# Fitting a minibinder to a histidine kinase-like protein

How do you cover a surface that is both oily and charged? On this histidine kinase-like protein from *Evansella cellulosilytica*, a largely helical site mixes phenylalanines and valines with arginines and aspartates. A binder has to bury hydrophobic groups while leaving charges with either water or a polar partner.

Target sequence: MLPFKKKIVEASNSVVHFLECHEDNFIDLWEKSILLHDGDIHQQKVRENGYKMYDLVKRALRNTISEGEMKQLAEKVAKERMEAEINIGEFVYNNNVGRSIVVSYVFQSGLSRNDLQLIIDKVNTYFDHFCFLVVSEYTSLKENEKC

Starting binder, 94 residues: SSSKELLAAIEEILQDIDTLLEIIKDHGIDDEDLQADIQYLKKVKDDLEEAKESDTDSSSDFDPELFLRVLQIRSRIYNFLVYVVVDDDDDDDD

Here is the predicted structure of the unmutated complex.
């Protein structure tokens, strides 16, 4: 096994373990920090979305999300938001809140500087790529609506 | 319209970047690619301010490619942030 591949796998597993230990704290912080649109006033639905987001981050770190699956999830989120007339900007903001909390946990997880760089890049790439896919699909759906 | 809210969300990302840049600035990082990113972000901020003023539905055509570039810049800035936050003496070794 190449040394850098073994090192990123070990760092990813360490971070996933740390994230698992902080799941309830993540959900509490995220729920308190996000923007809620009038149609999202049900606390249990909000918390379910938070758990799904956190699970996806852990899966991304474990490399268990394919590009195809990520595209399908992004299309579903975009379509649900468009059909519910929910502002896509709310999604962008709430996604960034989740990213910021996860990044803070990565800094707290005890990694070396080099492992931090690898894992922070991996987390940000996931969040940014998913966010981009959702916004791109939402924009495309909105253009078709105008036509 | 949801276009104003998307613009506001982009502004929140730009504020996040400004916070990161303040942290990095305190540590004296001077990188030409970073300076180019900062100049590009100034243009994005100006464009967003113009979109808010001319307003109503023209901002609904906000380009996803511009959004992607902003996210990519934030990702690059985080690489500098990690370098700043970890102890200056050395990498943590096992």
């Amino acid at each position: 096994m190449l040394p850098f591949k073994k090192k990123i796998v070990e760092a990813s597993n360490s971070v996933v373990h740390f994230l698992e230990c902080h799941e309830d704290n993540f959900i509490d912080l995220w729920e308190k920090s996000i923007l809620l649109h009038d149609g999202d006033i049900h606390q249990q639905k909000v918390r379910e979305n938070g758990y799904k987001m956190y699970d996806l981050v852990k899966r991304a770190l474990r490399n268990t999300i394919s590009e195809g699956e990520m595209k399908q999830l992004a299309e579903k989120v975009a379509k649900e938001r468009m059909e519910a007339e929910i502002n896509i900007g709310e999604f962008v903001y709430n996604n960034n809140v989740g990213r910021s909390i996860v990044v803070s946990y990565v800094f707290q997880s005890g990694l070396s500087r080099n492992d931090l760089q690898l894992i922070i890049d991996k987390v940000n790439t996931y969040f940014d790529h998913f966010c981009f896919l959702v916004v791109s699909e939402y924009t495309s759906l909105k253009e078709n609506e105008k036509c | 319209s949801s276009s104003k809210e998307l613009l506001a969300a982009i502004e929140e990302i730009l504020q996040d970047i400004d916070t990161l840049l303040e942290i990095i600035k305190d540590h004296g990082i001077d990188d030409e690619d970073l300076q180019a990113d900062i100049q590009y972000l100034k243009k994005v901020k100006d464009d967003l301010e113009e979109a808010k003023e001319s307003d109503t539905d023209s901002s609904s055509d906000f380009d996803p490619e511009l959004f992607l570039r902003v996210l990519q810049i934030r990702s690059r800035i985080y690489n500098f942030l990690v370098y700043v936050v970890v102890d200056d003496d050395d990498d943590d070794d096992d």

All structures and outcomes here are computed predictions, untested by experiment. Each mutant alters the binder, building on the best design so far, and is judged against that design.

## 1. What does p.Asn79Arg do?

Asn79, in binder helix 3, only grazes target Gln117 and Asp121. With arginine, predicted affinity increases, and the mutation is kept. Arg79 makes a backbone hydrogen bond with Gln117, and its positive charge probably suits the nearby aspartate. Target Arg113 also gains a salt bridge to binder Asp87 while losing a backbone hydrogen bond with binder Val86.

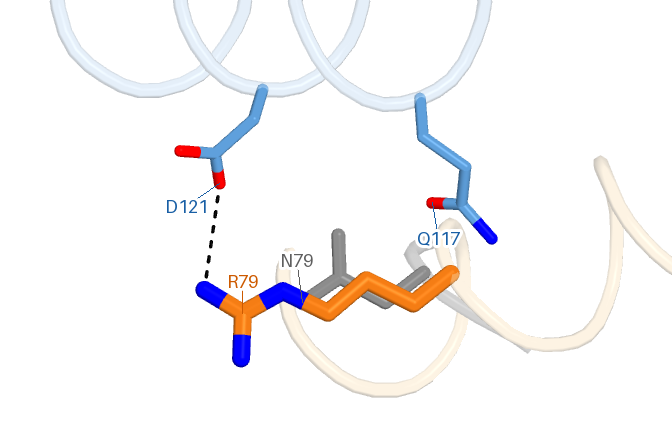
The p.Asn79Arg site by target Gln117 and Asp121, with the old side chain gray, the new one orange and target residues blue. Each close-up shows one of several predicted models, with close polar atoms joined by dashes; the description keeps to bonds found in a majority of the models.

## 2. How do p.Ala8Pro and p.Asp57Thr fare?

Neither Ala8 in helix 1 nor Asp57 in a loop steadily touches the target. The pair is predicted to be strongly deleterious and is dropped. No reliable binding arrangement emerges, so contacts offer no explanation. Proline lacks a backbone amide hydrogen and may distort the helix, though its effect is not isolated.

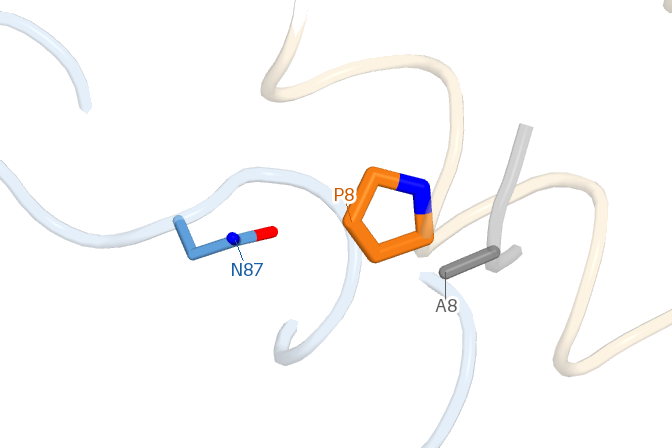
The p.Ala8Pro site with target Asn87.

## 3. What happens with p.Arg74Asn and p.Val86Leu?

Arg74, in helix 3, hydrogen bonds to target Asn96, forms a salt bridge with Asp128 and lies against Arg99 despite their like charges. The binder's loop residue Val86 rests on target Arg113. The modelled interaction gets much weaker, and the mutant, which cannot be confidently placed, is discarded. Short, neutral asparagine cannot replace the salt bridge, but leucine may contribute too.

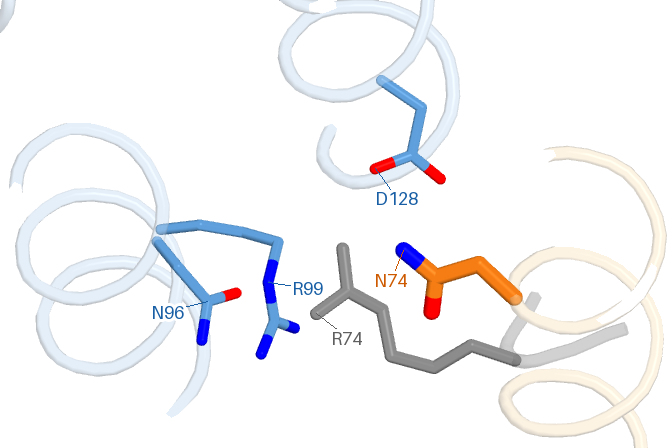
The p.Arg74Asn mutation laid onto the earlier pose, with target Asn96, Arg99 and Asp128.

## 4. What comes of p.Glu5Thr and p.Ser60Asp?

Both sit in binder loops: Glu5 touches target Asn87, while Ser60 has no steady partner. Predicted affinity increases, making this the best design so far. Thr5 only brushes target Asn87 and Gly89, but Asp60 forms a salt bridge with target Lys142. Binder Lys4 now settles against target Gly89 and Tyr93, with a backbone-to-backbone hydrogen bond to Glu90. Either mutation could be responsible for the gain.

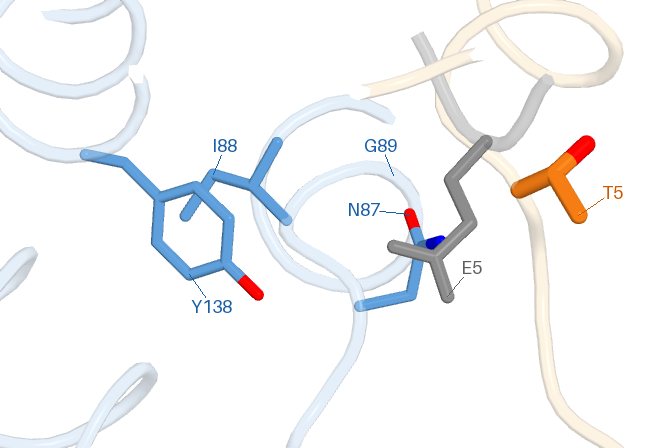
The p.Glu5Thr site with target Asn87, Ile88, Gly89 and Tyr138.

## 5. What about p.Glu12Gln with p.Val86Leu?

Glu12, in helix 1, lies against target Tyr93. Binder Val86 now touches target Phe107, Arg113 and Leu116, with a backbone hydrogen bond to Arg113. Predicted affinity decreases sharply, leaving no dependable pose, and neither mutation stays. Leucine may fit poorly in valine's space, or the lost charge at position 12 may matter.

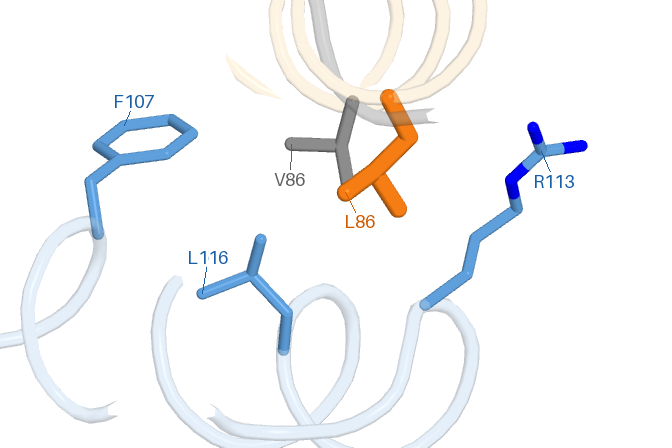
The p.Val86Leu site with target Phe107, Arg113 and Leu116.

## 6. How does p.Pro64Trp play out?

Pro64, in helix 3, sits against target Phe132. This single mutation is predicted to be highly deleterious, so proline remains. The mutant's placement is uncertain, but tryptophan's bulk may crowd the site, or the helix may depend on proline's constrained backbone.

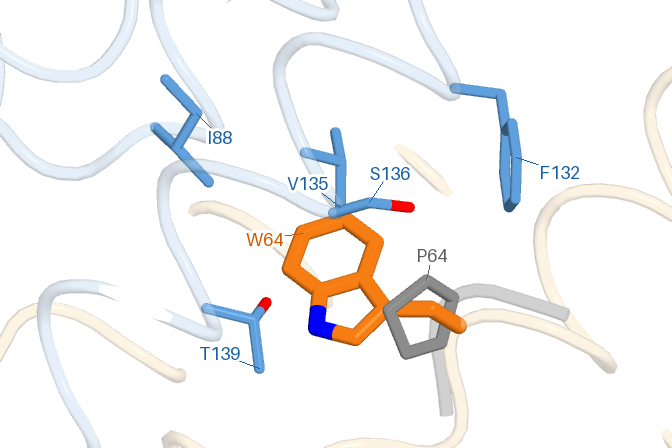
The p.Pro64Trp mutation laid onto the earlier pose, near target Phe132, Val135, Ser136 and Thr139.

## 7. What follows from p.Asp60Gln and p.Asp88Trp?

These loop aspartates form salt bridges, Asp60 with target Lys142 and Asp88 with target Arg113. Replacing both makes the modelled interaction far weaker, and the pair is rejected. No convincing complex forms in the prediction. Losing both charges could be costly, as could accommodating tryptophan.

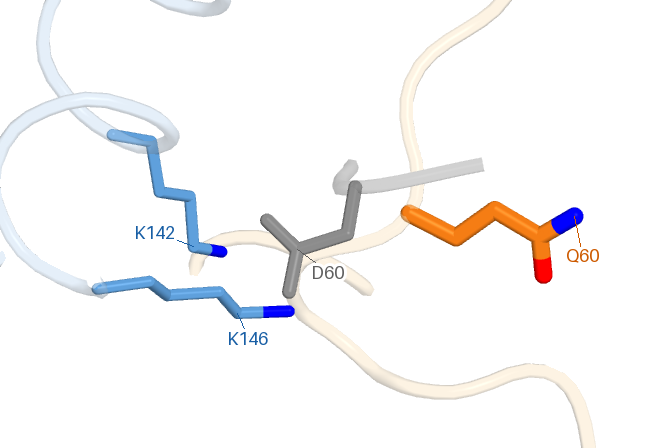
The p.Asp60Gln mutation laid onto the earlier pose, with target Lys142 and Lys146.

## 8. What do p.Leu71Val and p.Arg74Gln change?

In helix 3, Leu71 leans on target Asp128, while Arg74 engages target Asn96, Arg99 and Asp128. A large decrease in predicted affinity rules this mutant out. The binder shifts: Val71 meets target Asn96 and Arg99, and Gln74 keeps the Asn96 hydrogen bond without the salt bridge. Binder Lys4 and Leu6 lose backbone hydrogen bonds to the target, suggesting that the original pair helps align the whole interface.

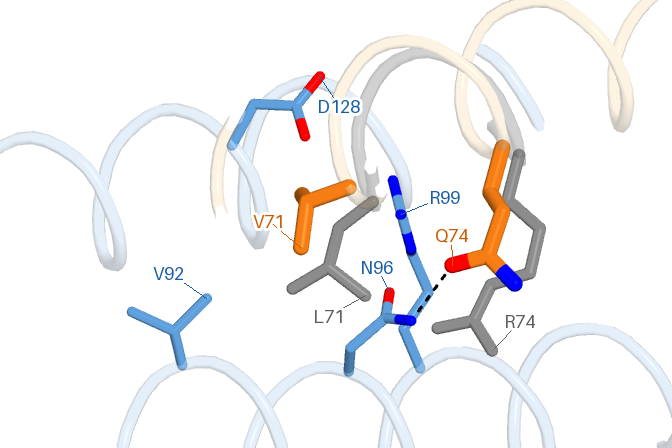
The p.Leu71Val and p.Arg74Gln sites, with the old binder laid onto the new pose beside target Val92, Asn96, Arg99 and Asp128.

## 9. Where do p.Ala9Tyr and p.Arg79Lys lead?

Ala9, in helix 1, nestles against target Gly89 and Val92. Binder Arg79 contacts target Gln117 and by now forms a salt bridge with Asp121. The modelled interaction gets much weaker, with no trustworthy pose, and both mutations are dropped. Since lysine preserves the charge, crowding by tyrosine is a plausible but unproven cause.

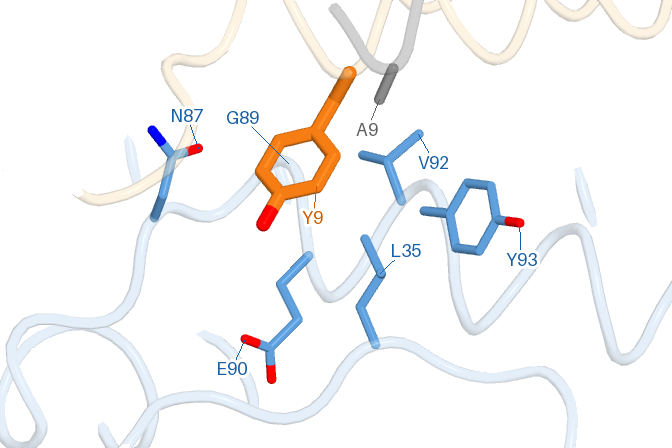
The p.Ala9Tyr site near target Gly89, Val92 and Tyr93.

## 10. How do p.Val82Ser and p.Tyr83Gln perform?

In helix 3, Val82 touches target Phe107, Leu116 and Gln117, and Tyr83 lies against target Arg113. The combination is predicted to be very deleterious and is set aside. Its contacts cannot be assigned reliably, but smaller polar side chains would probably cover this partly oily patch less well.

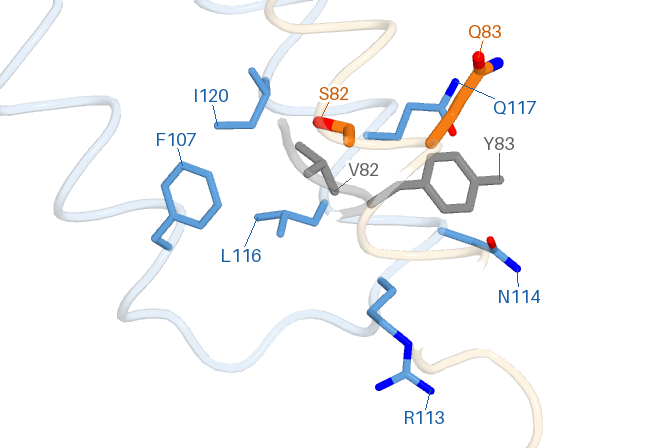
The p.Val82Ser and p.Tyr83Gln sites near target Phe107, Arg113, Leu116 and Gln117.

## 11. What if p.Pro64Ser accompanies p.Val82Ser?

Both helix 3 residues touch target phenylalanines: Pro64 meets Phe132, and Val82 meets Phe107. Predicted affinity decreases steeply, the pose is unresolved, and the best design so far stands. Lost hydrophobic contact would fit the earlier results at both positions, although neither serine is tested alone.

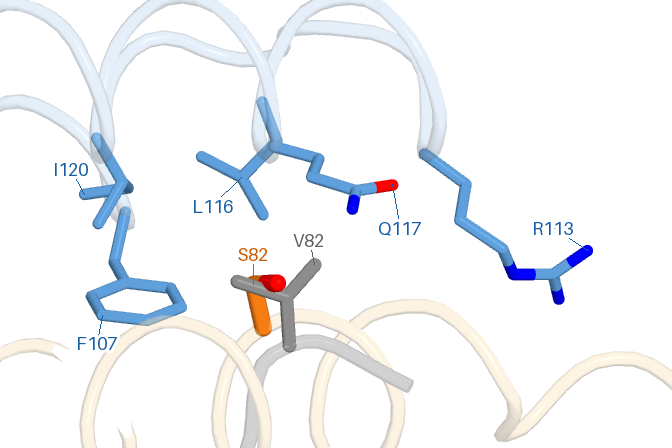
The p.Val82Ser site near target Phe107, Leu116, Gln117 and Ile120.

## 12. What results from p.Arg74Asn and p.Asp88Ala?

Binder Arg74 pairs with target Asp128, and the binder's loop residue Asp88 with target Arg113. This mutant is predicted to be strongly deleterious and goes no further. It has no clear binding position, possibly because both salt bridges are removed.

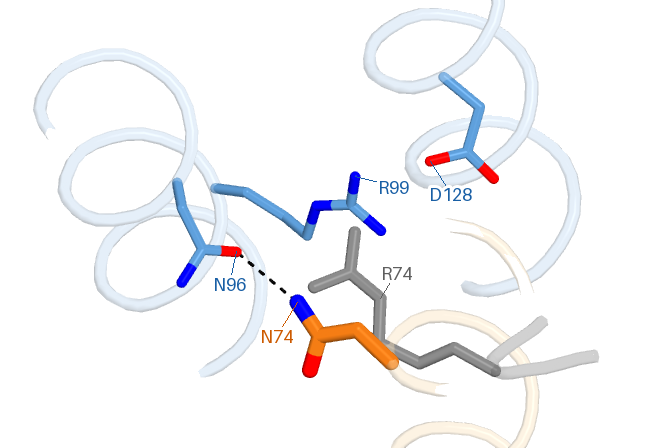
The p.Arg74Asn site with target Asn96, Arg99 and Asp128.

## 13. What difference does p.Val86Ile make?

Val86, just beyond helix 3, contacts target Phe107, Arg113 and Leu116. The modelled interaction gets weaker, so valine stays. Ile86 still touches Arg113 and Leu116 but loses the Phe107 contact and the backbone hydrogen bond with Arg113. Even one extra carbon seems to hinder the loop's fit, consistent with both leucine mutants.

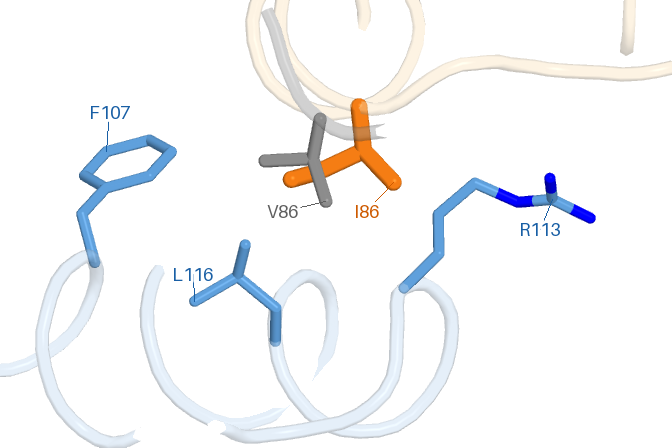
The p.Val86Ile site with target Phe107, Arg113 and Leu116.

## 14. What is the effect of p.Asp60Met and p.Leu68Tyr?

Loop residue Asp60 pairs with target Lys142, while Leu68 in helix 3 touches target Phe132. Together the mutations are predicted to be beneficial, and both are carried forward. Met60 gives up the salt bridge and merely skims target Thr139. Tyr68 spreads across target Asp128, His129 and Phe132, while binder Glu65 and Val82 pick up target Phe132 and Ile120, respectively. The broad aromatic ring may explain the gain, though methionine's share is unknown.

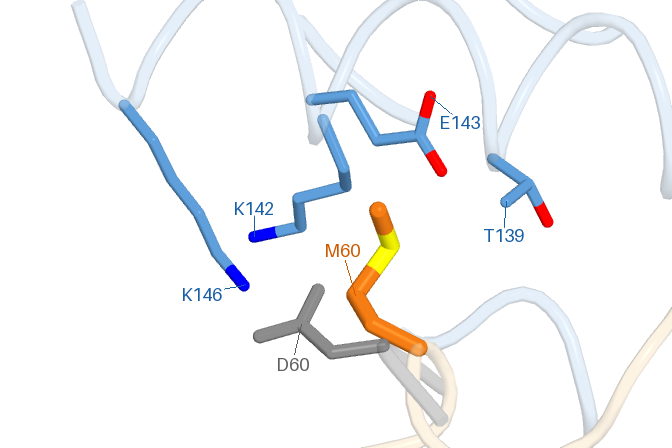
The p.Asp60Met site with target Thr139, Lys142, Glu143 and Lys146.

## 15. How do p.Leu6Gln and p.Arg74Asn turn out?

Leu6, in helix 1, covers target Ile88 and Val92 and makes a backbone hydrogen bond with Asn87. Binder Arg74 still links target Asn96 and Asp128. Predicted affinity decreases greatly, and the mutant is discarded. In a shifted pose, Gln6 scarcely reaches Asn87, and Asn74 keeps only the Asn96 hydrogen bond. Lost hydrophobic cover and the missing salt bridge may both contribute.

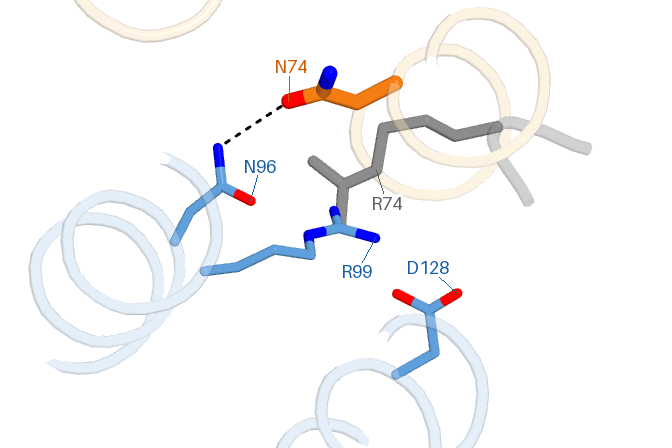
The p.Arg74Asn mutation beside target Asn96, Arg99 and Asp128.

## What this target wants

The best design overall is mutant 14, carrying p.Glu5Thr, p.Ser60Met (by way of aspartate), p.Leu68Tyr and p.Asn79Arg. Its modelled interaction is far stronger than the starting design's, and its interface is confidently predicted.

Final sequence: SSSKTLLAAIEEILQDIDTLLEIIKDHGIDDEDLQADIQYLKKVKDDLEEAKESDTDSSMDFDPELFYRVLQIRSRIYRFLVYVVVDDDDDDDD

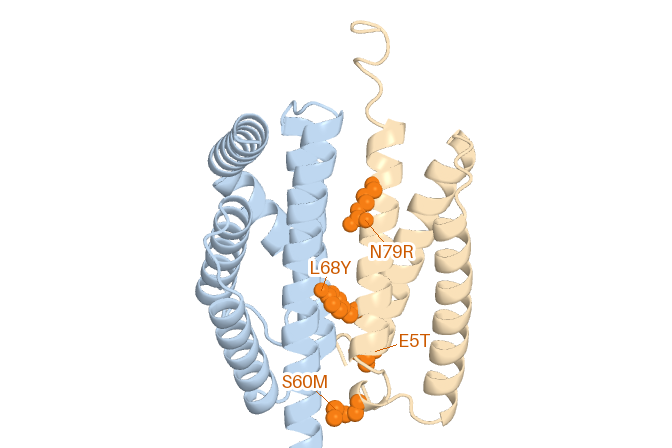
The final complex, with the target pale blue, the binder pale orange and side chains that differ from the start as orange spheres.

The predictions favor an interface carried mainly by binder helix 3. Compact Pro64 and aromatic Phe67 and Tyr68 cover the region around target Phe132 and Val135. Farther along, binder Tyr78 and the valines at 82, 85 and 86 cover the patch around target Phe107 and Leu116. Helix 1 adds hydrophobic Leu6 and small Ala9 against target Val92.

For charge, they favor arginines at binder positions 74 and 79, facing target Asp128 and Asp121, and an acidic tail near target Arg113. A salt bridge from binder position 60 appears dispensable, at least alongside Tyr68.

The clearest things to avoid in the binder are tryptophan at 64 and isoleucine at 86, each tested alone. Paired mutations argue more tentatively against proline at 8, bulk at 9, polar residues at 6 or 82, and a shorter, neutral side chain at 74.